The target is the sulfur carrier subunit of molybdopterin synthase from Planctomycetota, a small protein of molybdenum cofactor biosynthesis.

Target sequence: MGRVADEGIMLQVKLFAQARQLAGSTQIELPWSDGQNVSRLKTELGQRCPALVPLIPSLLVAINNVYAANEAEIRCSDEVACFPPVSGG

The binder is a 118-residue nanobody, starting from: QVQLQESGGGLVQAGGSLRLSCAASGSSLSAYTMGWYRQAPGKEREFVAAIKIGGSTEYADSVKGRFTISRDNAKNTVYLQMNSLKPEDTAVYYCAVIYIPGEPYNYWGQGTQVTVSS

Numbering runs sequentially along each chain, with no antibody scheme. Every structure and binding outcome here is computed, and none is measured.

The site is mostly helical and centers on target residues T43 to P54. Initially, binder F47, A50, K52 and I98 gather around target P50, while Y37 hydrogen-bonds to that proline's backbone. Binder Y37, I98 and W108 cover target V53, and CDR3 reaches target T43 and Q47. Each mutant is built on and compared with the reference, meaning the best design so far.

## Mutant 1: Y99→D

Binder Y99, in CDR3, only grazes target T43. With aspartate there, the design is predicted to bind more weakly and is dropped. The model cannot place it confidently, perhaps because a charge is costly to bury against the helix.

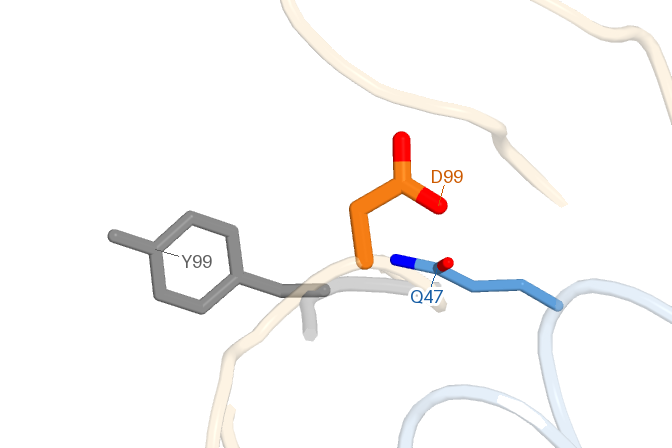
Y99→D near target Q47, with the old side chain in gray, the new one in orange and the target in blue. Throughout, dashed lines are the polar contacts of just the one model drawn; the discussion ignores those that don't recur across predictions.

## Mutant 2: Y105→F

This substitution removes the hydroxyl from a CDR3 tyrosine that has no consistent target contact. The mutant ranks higher and becomes the reference. The phenylalanine makes no consistent contact either, so the contacts do not explain the gain.

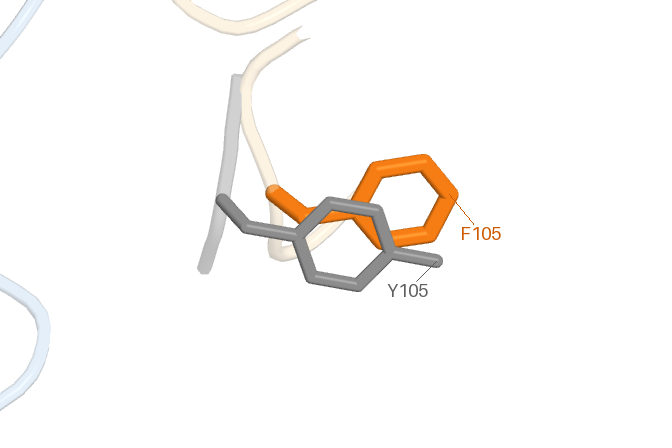
Y105→F, with no target residue close enough to draw.

## Mutant 3: I100→N

In CDR3, I100 brushes target Q47. A polar asparagine in its place is predicted to diminish binding sharply, so isoleucine stays. No reliable pose emerges, and so light a contact hardly explains the loss; this version of the loop may depend on isoleucine for its shape.

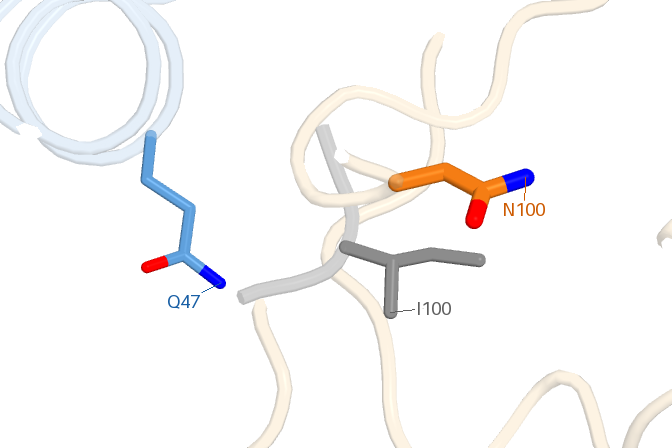
I100→N beside target Q47.

## Mutant 4: K52→N

K52, in CDR2, just reaches target Q47 and R48. The asparagine mutant is much less likely to bind, by the model, and is discarded. Its placement is uncertain. A short, neutral side chain may be unable to reach the polar groups at this end of the target helix.

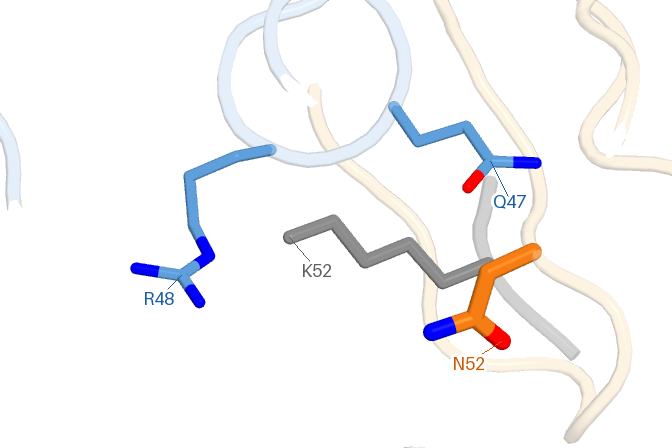
K52→N near target Q47 and R48.

## Mutant 5: E103→N

CDR3 residue E103 lies in light contact with target T43. Swapping its acid for a shorter amide ranks lower, leaving the reference unchanged. N103 has no lasting target contact, which suggests that glutamate's reach or charge is useful.

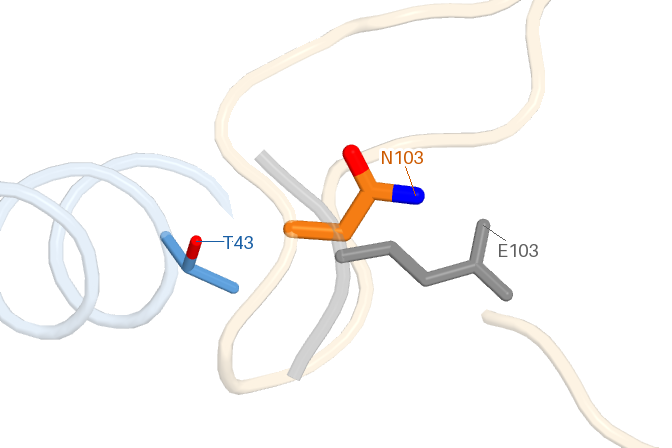
E103→N near target T43.

## Mutant 6: K52→L/E58→D

Both positions are in CDR2, where K52 skims target Q47 and R48 and E58 skims target P50. The pair is predicted to bind far worse and is not kept. There is no dependable pose. Leucine cannot make side-chain hydrogen bonds and aspartate shortens the reach toward the proline, but their effects cannot be separated.

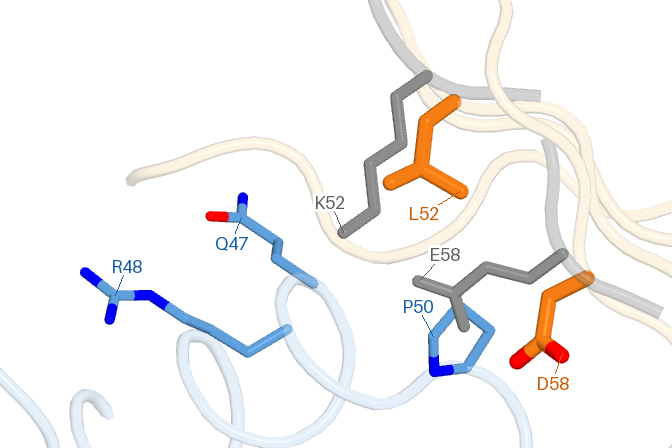
K52→L/E58→D with target Q47, R48 and P50.

## Mutant 7: K52→R/Y99→L

K52 again sits at the edge of target Q47 and R48. In the model of the current reference, Y99 lies against target T43, G46, V53 and I56, and its backbone hydrogen-bonds to Q47. This mutant ranks far lower and is set aside. It has no confident placement, and this comparison alone cannot say whether the bulkier cation or the branched leucine is responsible.

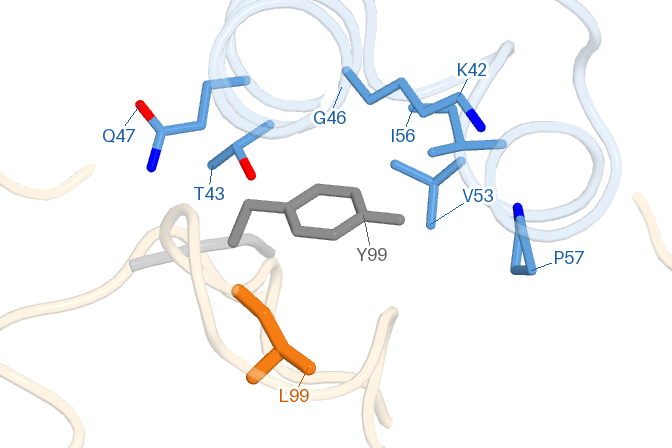
Y99→L among target K42, T43, G46, Q47, V53, I56 and P57.

## Mutant 8: P101→W/N106→A

In CDR3, P101 makes glancing contact with target Q47, as N106 does with target V53. The double mutant is predicted to bind more tightly, and both substitutions carry forward.

W101 only brushes target T43, and A106 still only brushes V53. The new hydrogen bonds are elsewhere: from the binder's I98 backbone to target Q47, from its G102 backbone to target T43, and from E103 to target N70. The loop probably settles differently against the helix, though neither substitution can be credited alone.

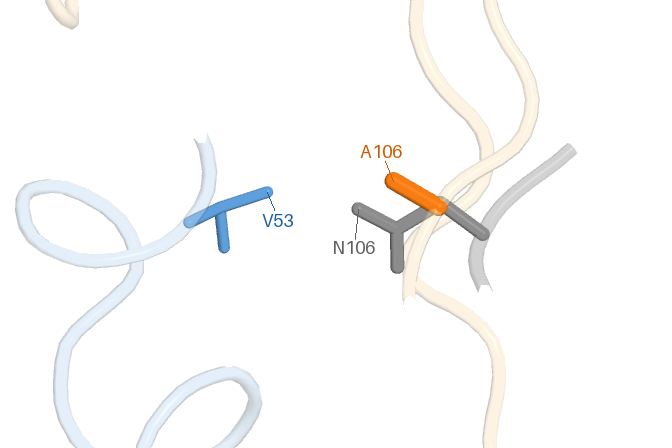
N106→A beside target V53.

## Mutant 9: T33→R

T33, in CDR1, hydrogen-bonds to target Q47. Arginine here is predicted to bind far more weakly, and threonine stays. The model finds no convincing pose. A long cation probably overfills a space suited to a small hydroxyl, and nearby target R48 may repel it.

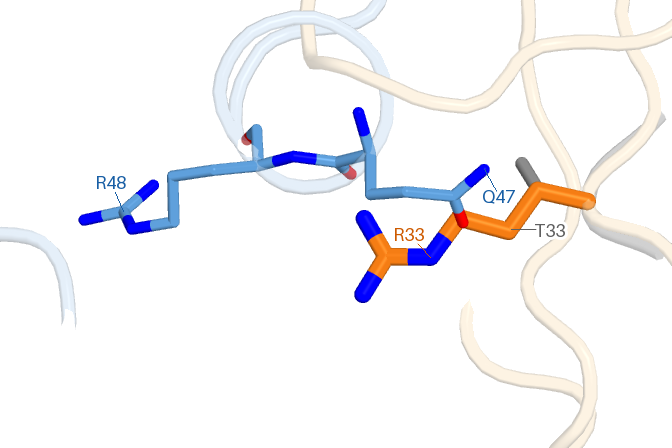
T33→R laid onto the reference pose, with target Q47 and R48.

## Mutant 10: I100→N

This substitution returns in a CDR3 that now carries W101 and A106, with I100 resting against target Q47. It is predicted to boost binding, giving a new reference.

N100 touches target T43 and Q47 only lightly, and binder I98 loses its packing on target G46 and P50, so the contacts do not account for the gain. The reversal from mutant 3 suggests that the neighboring loop residues determine what suits position 100.

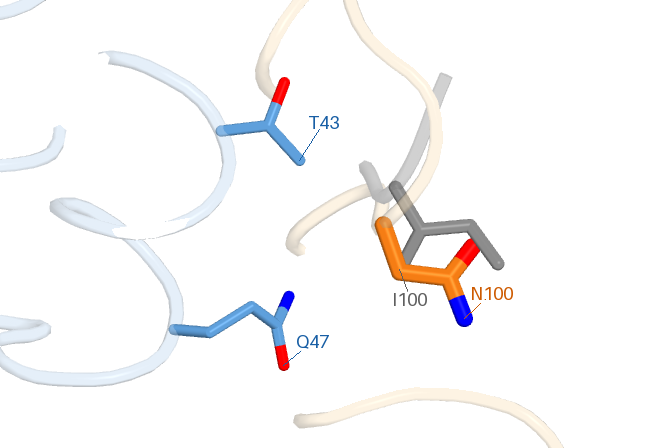
I100→N with target T43 and Q47.

## Mutant 11: I98→P

I98, in CDR3, covers target V53 and makes a backbone hydrogen bond to target Q47. The proline mutant is less likely to bind, by the model, and is not adopted.

P98 keeps that bond but packs against target G46 and Q47 instead of V53. Binder T33 gains backbone-mediated bonds to Q47 and contact with target P50, while binder Y99 loses its backbone bond to Q47. Those gains apparently do not repay the lost bond and hydrophobic cover.

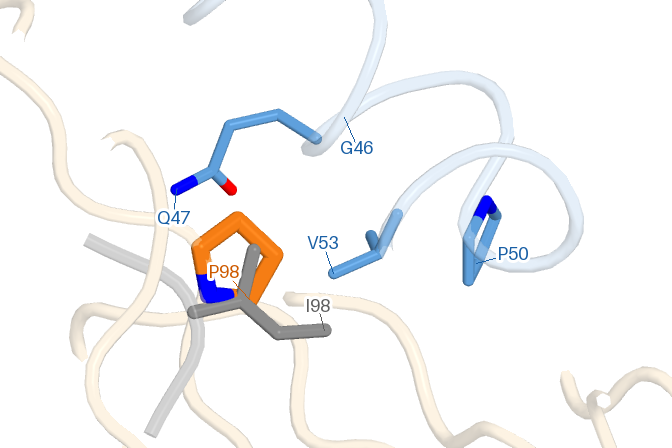
I98→P with target G46, Q47, P50 and V53.

## Mutant 12: A50→P

The binder's A50, in CDR2, sits against the target's P50. Proline at this binder position ranks far lower and is rejected. No trustworthy pose remains. Proline lacks a backbone NH and restricts the chain, so it may distort the strand supporting this contact.

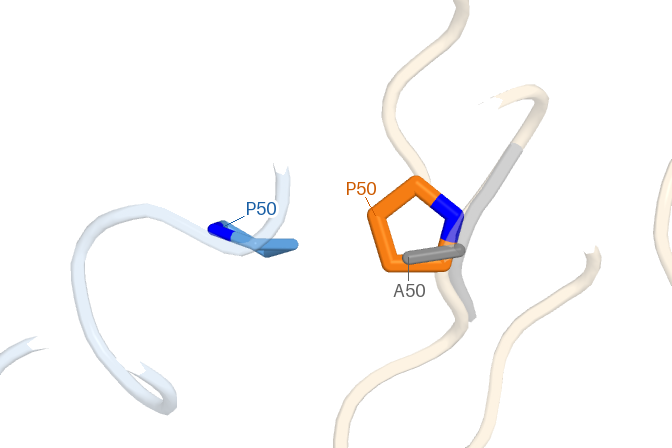
Binder A50→P facing target P50.

## Mutant 13: T33→R

Arginine is tried again, now alongside N100, with T33 still hydrogen-bonded to target Q47. The mutant is predicted to bind much worse and is dropped. Again it cannot be placed with confidence, so the change in CDR3 does not seem to make room for it.

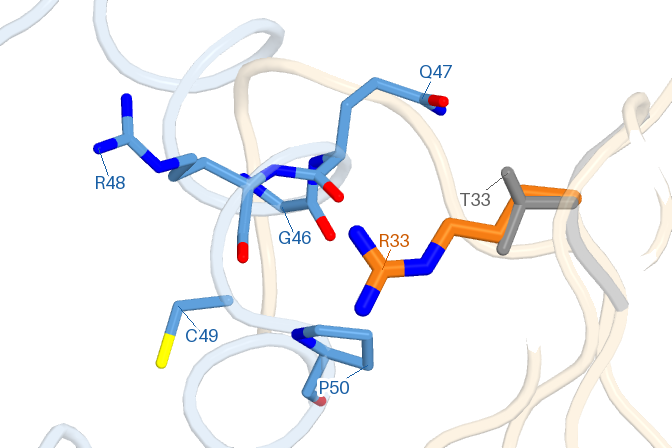
T33→R laid onto the reference pose, with target G46, Q47, R48, C49 and P50.

## Mutant 14: F105→L

By now, binder F105 nestles against target K42, T43 and I56. Leucine is predicted to diminish binding greatly, so phenylalanine remains.

L105 contacts target P57 instead, and the hydrogen bonds from binder G102 to target T43 and binder E103 to target N70 disappear. The broad ring likely anchors the loop in a way that a smaller aliphatic group cannot.

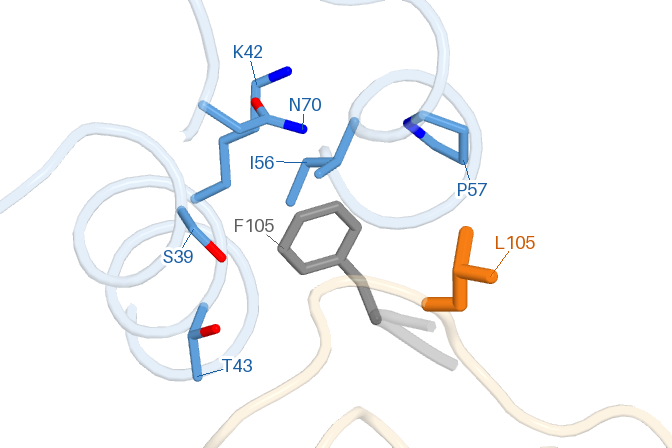
F105→L with target S39, K42, T43, I56, P57 and N70.

## Mutant 15: T33→Y

Tyrosine replaces the threonine that bonds to target Q47, keeping a hydroxyl but mounting it on a ring. This design is far less likely to bind, by the model, and is discarded. Like the arginine mutants, it lacks a reliable pose, pointing to size as the shared problem.

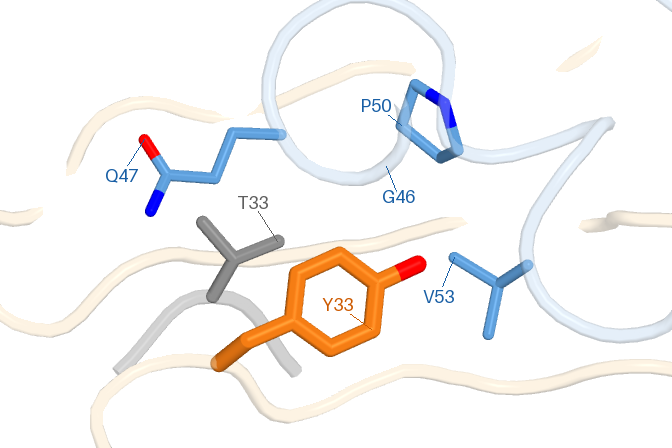
T33→Y with target G46, Q47, P50 and V53.

## Mutant 16: Y99→S

In the current reference, binder Y99 engages target Q47 through a backbone hydrogen bond. With serine, the design is predicted to bind better and takes over as the reference.

The bond survives, and binder I98 regains its packing on target G46 and P50. A small, neutral residue may let the loop sit closer, without aspartate's charge or leucine's bulk, although those were tried in earlier versions of the loop.

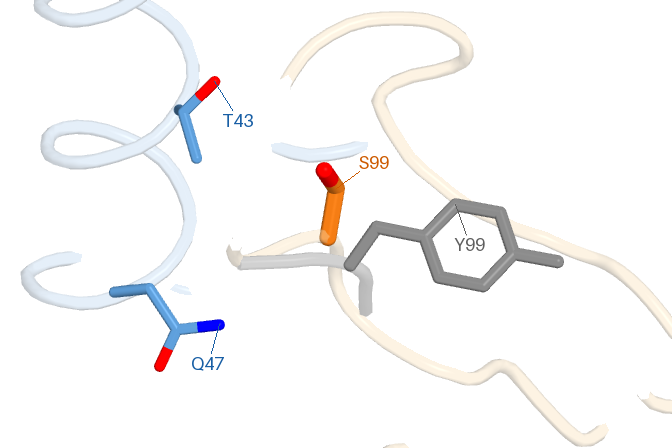
Y99→S with target T43 and Q47.

## Mutant 17: G102→Q/E103→N

The binder's G102 backbone hydrogen-bonds to target T43, and E103 to target N70. Changing both ranks much lower, and neither substitution is kept.

Neither new residue holds a stable target contact. E103→N alone already ranked lower in an earlier reference, and losing glycine's flexibility may also disturb the turn, but the share of each is unknown.

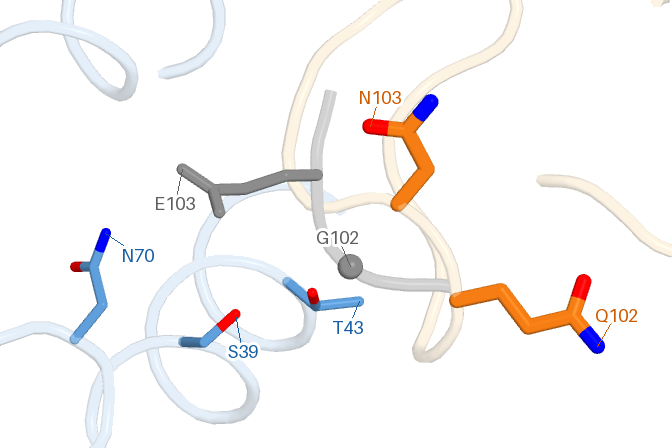
G102→Q/E103→N with target S39, T43 and N70.

## Mutant 18: L29→I/K52→R

L29, in CDR1, has no persistent target contact, while K52 grazes target Q47 and R48. The mutant ranks about level with the reference, which is retained.

I29 also stays off the target. R52 hydrogen-bonds to the backbone of target Q47 and R48 and leans on P50, yet these contacts bring no net gain. Arginine can evidently fit here, which casts suspicion on Y99→L in mutant 7, though the backgrounds differ.

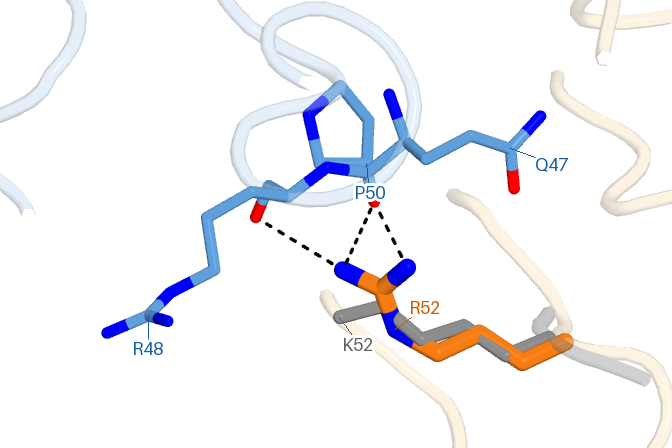
K52→R with target Q47, R48 and P50.

## The resulting design

The best design overall is mutant 16, carrying Y99→S/I100→N/P101→W/Y105→F/N106→A, all in CDR3. It is predicted to bind far better than the starting nanobody, and its interface is modelled with confidence.

Its sequence: QVQLQESGGGLVQAGGSLRLSCAASGSSLSAYTMGWYRQAPGKEREFVAAIKIGGSTEYADSVKGRFTISRDNAKNTVYLQMNSLKPEDTAVYYCAVISNWGEPFAYWGQGTQVTVSS

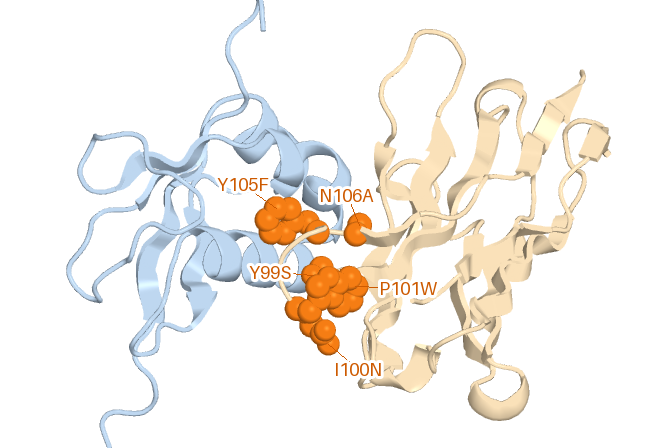
The final complex, with the target in pale blue, the binder in pale orange and the substituted side chains as orange spheres.

## What this target wants

The predictions favor hydrophobic cover over target P50, A51, V53 and P54, supplied by binder Y37, F47, A50, I98 and W108. Binder E58 also packs on P50, and framework E44 hydrogen-bonds to target Q18. The framework residues were never varied, so their importance is inferred from contacts alone.

Target Q47 is the polar hub, held by binder T33 and the backbone of I98 and S99. The models prefer a small hydroxyl-bearing residue at 33 and a small, neutral one at 99. Further along CDR3, they favor glycine at 102 for its backbone bond to target T43, glutamate at 103 to reach target N70, and phenylalanine at 105 against target K42 and I56. Position 52 appears to suit a long, basic side chain, and asparagine at 100 is favored only once W101 and A106 are present.

The predictions argue against bulk at binder position 33, proline at 50 or 98, asparagine at 52 or 103, aspartate at 99 and leucine at 105. They also suggest judging CDR3 as a whole, since the gains seem to come more from how the loop sits than from contacts made by the new side chains.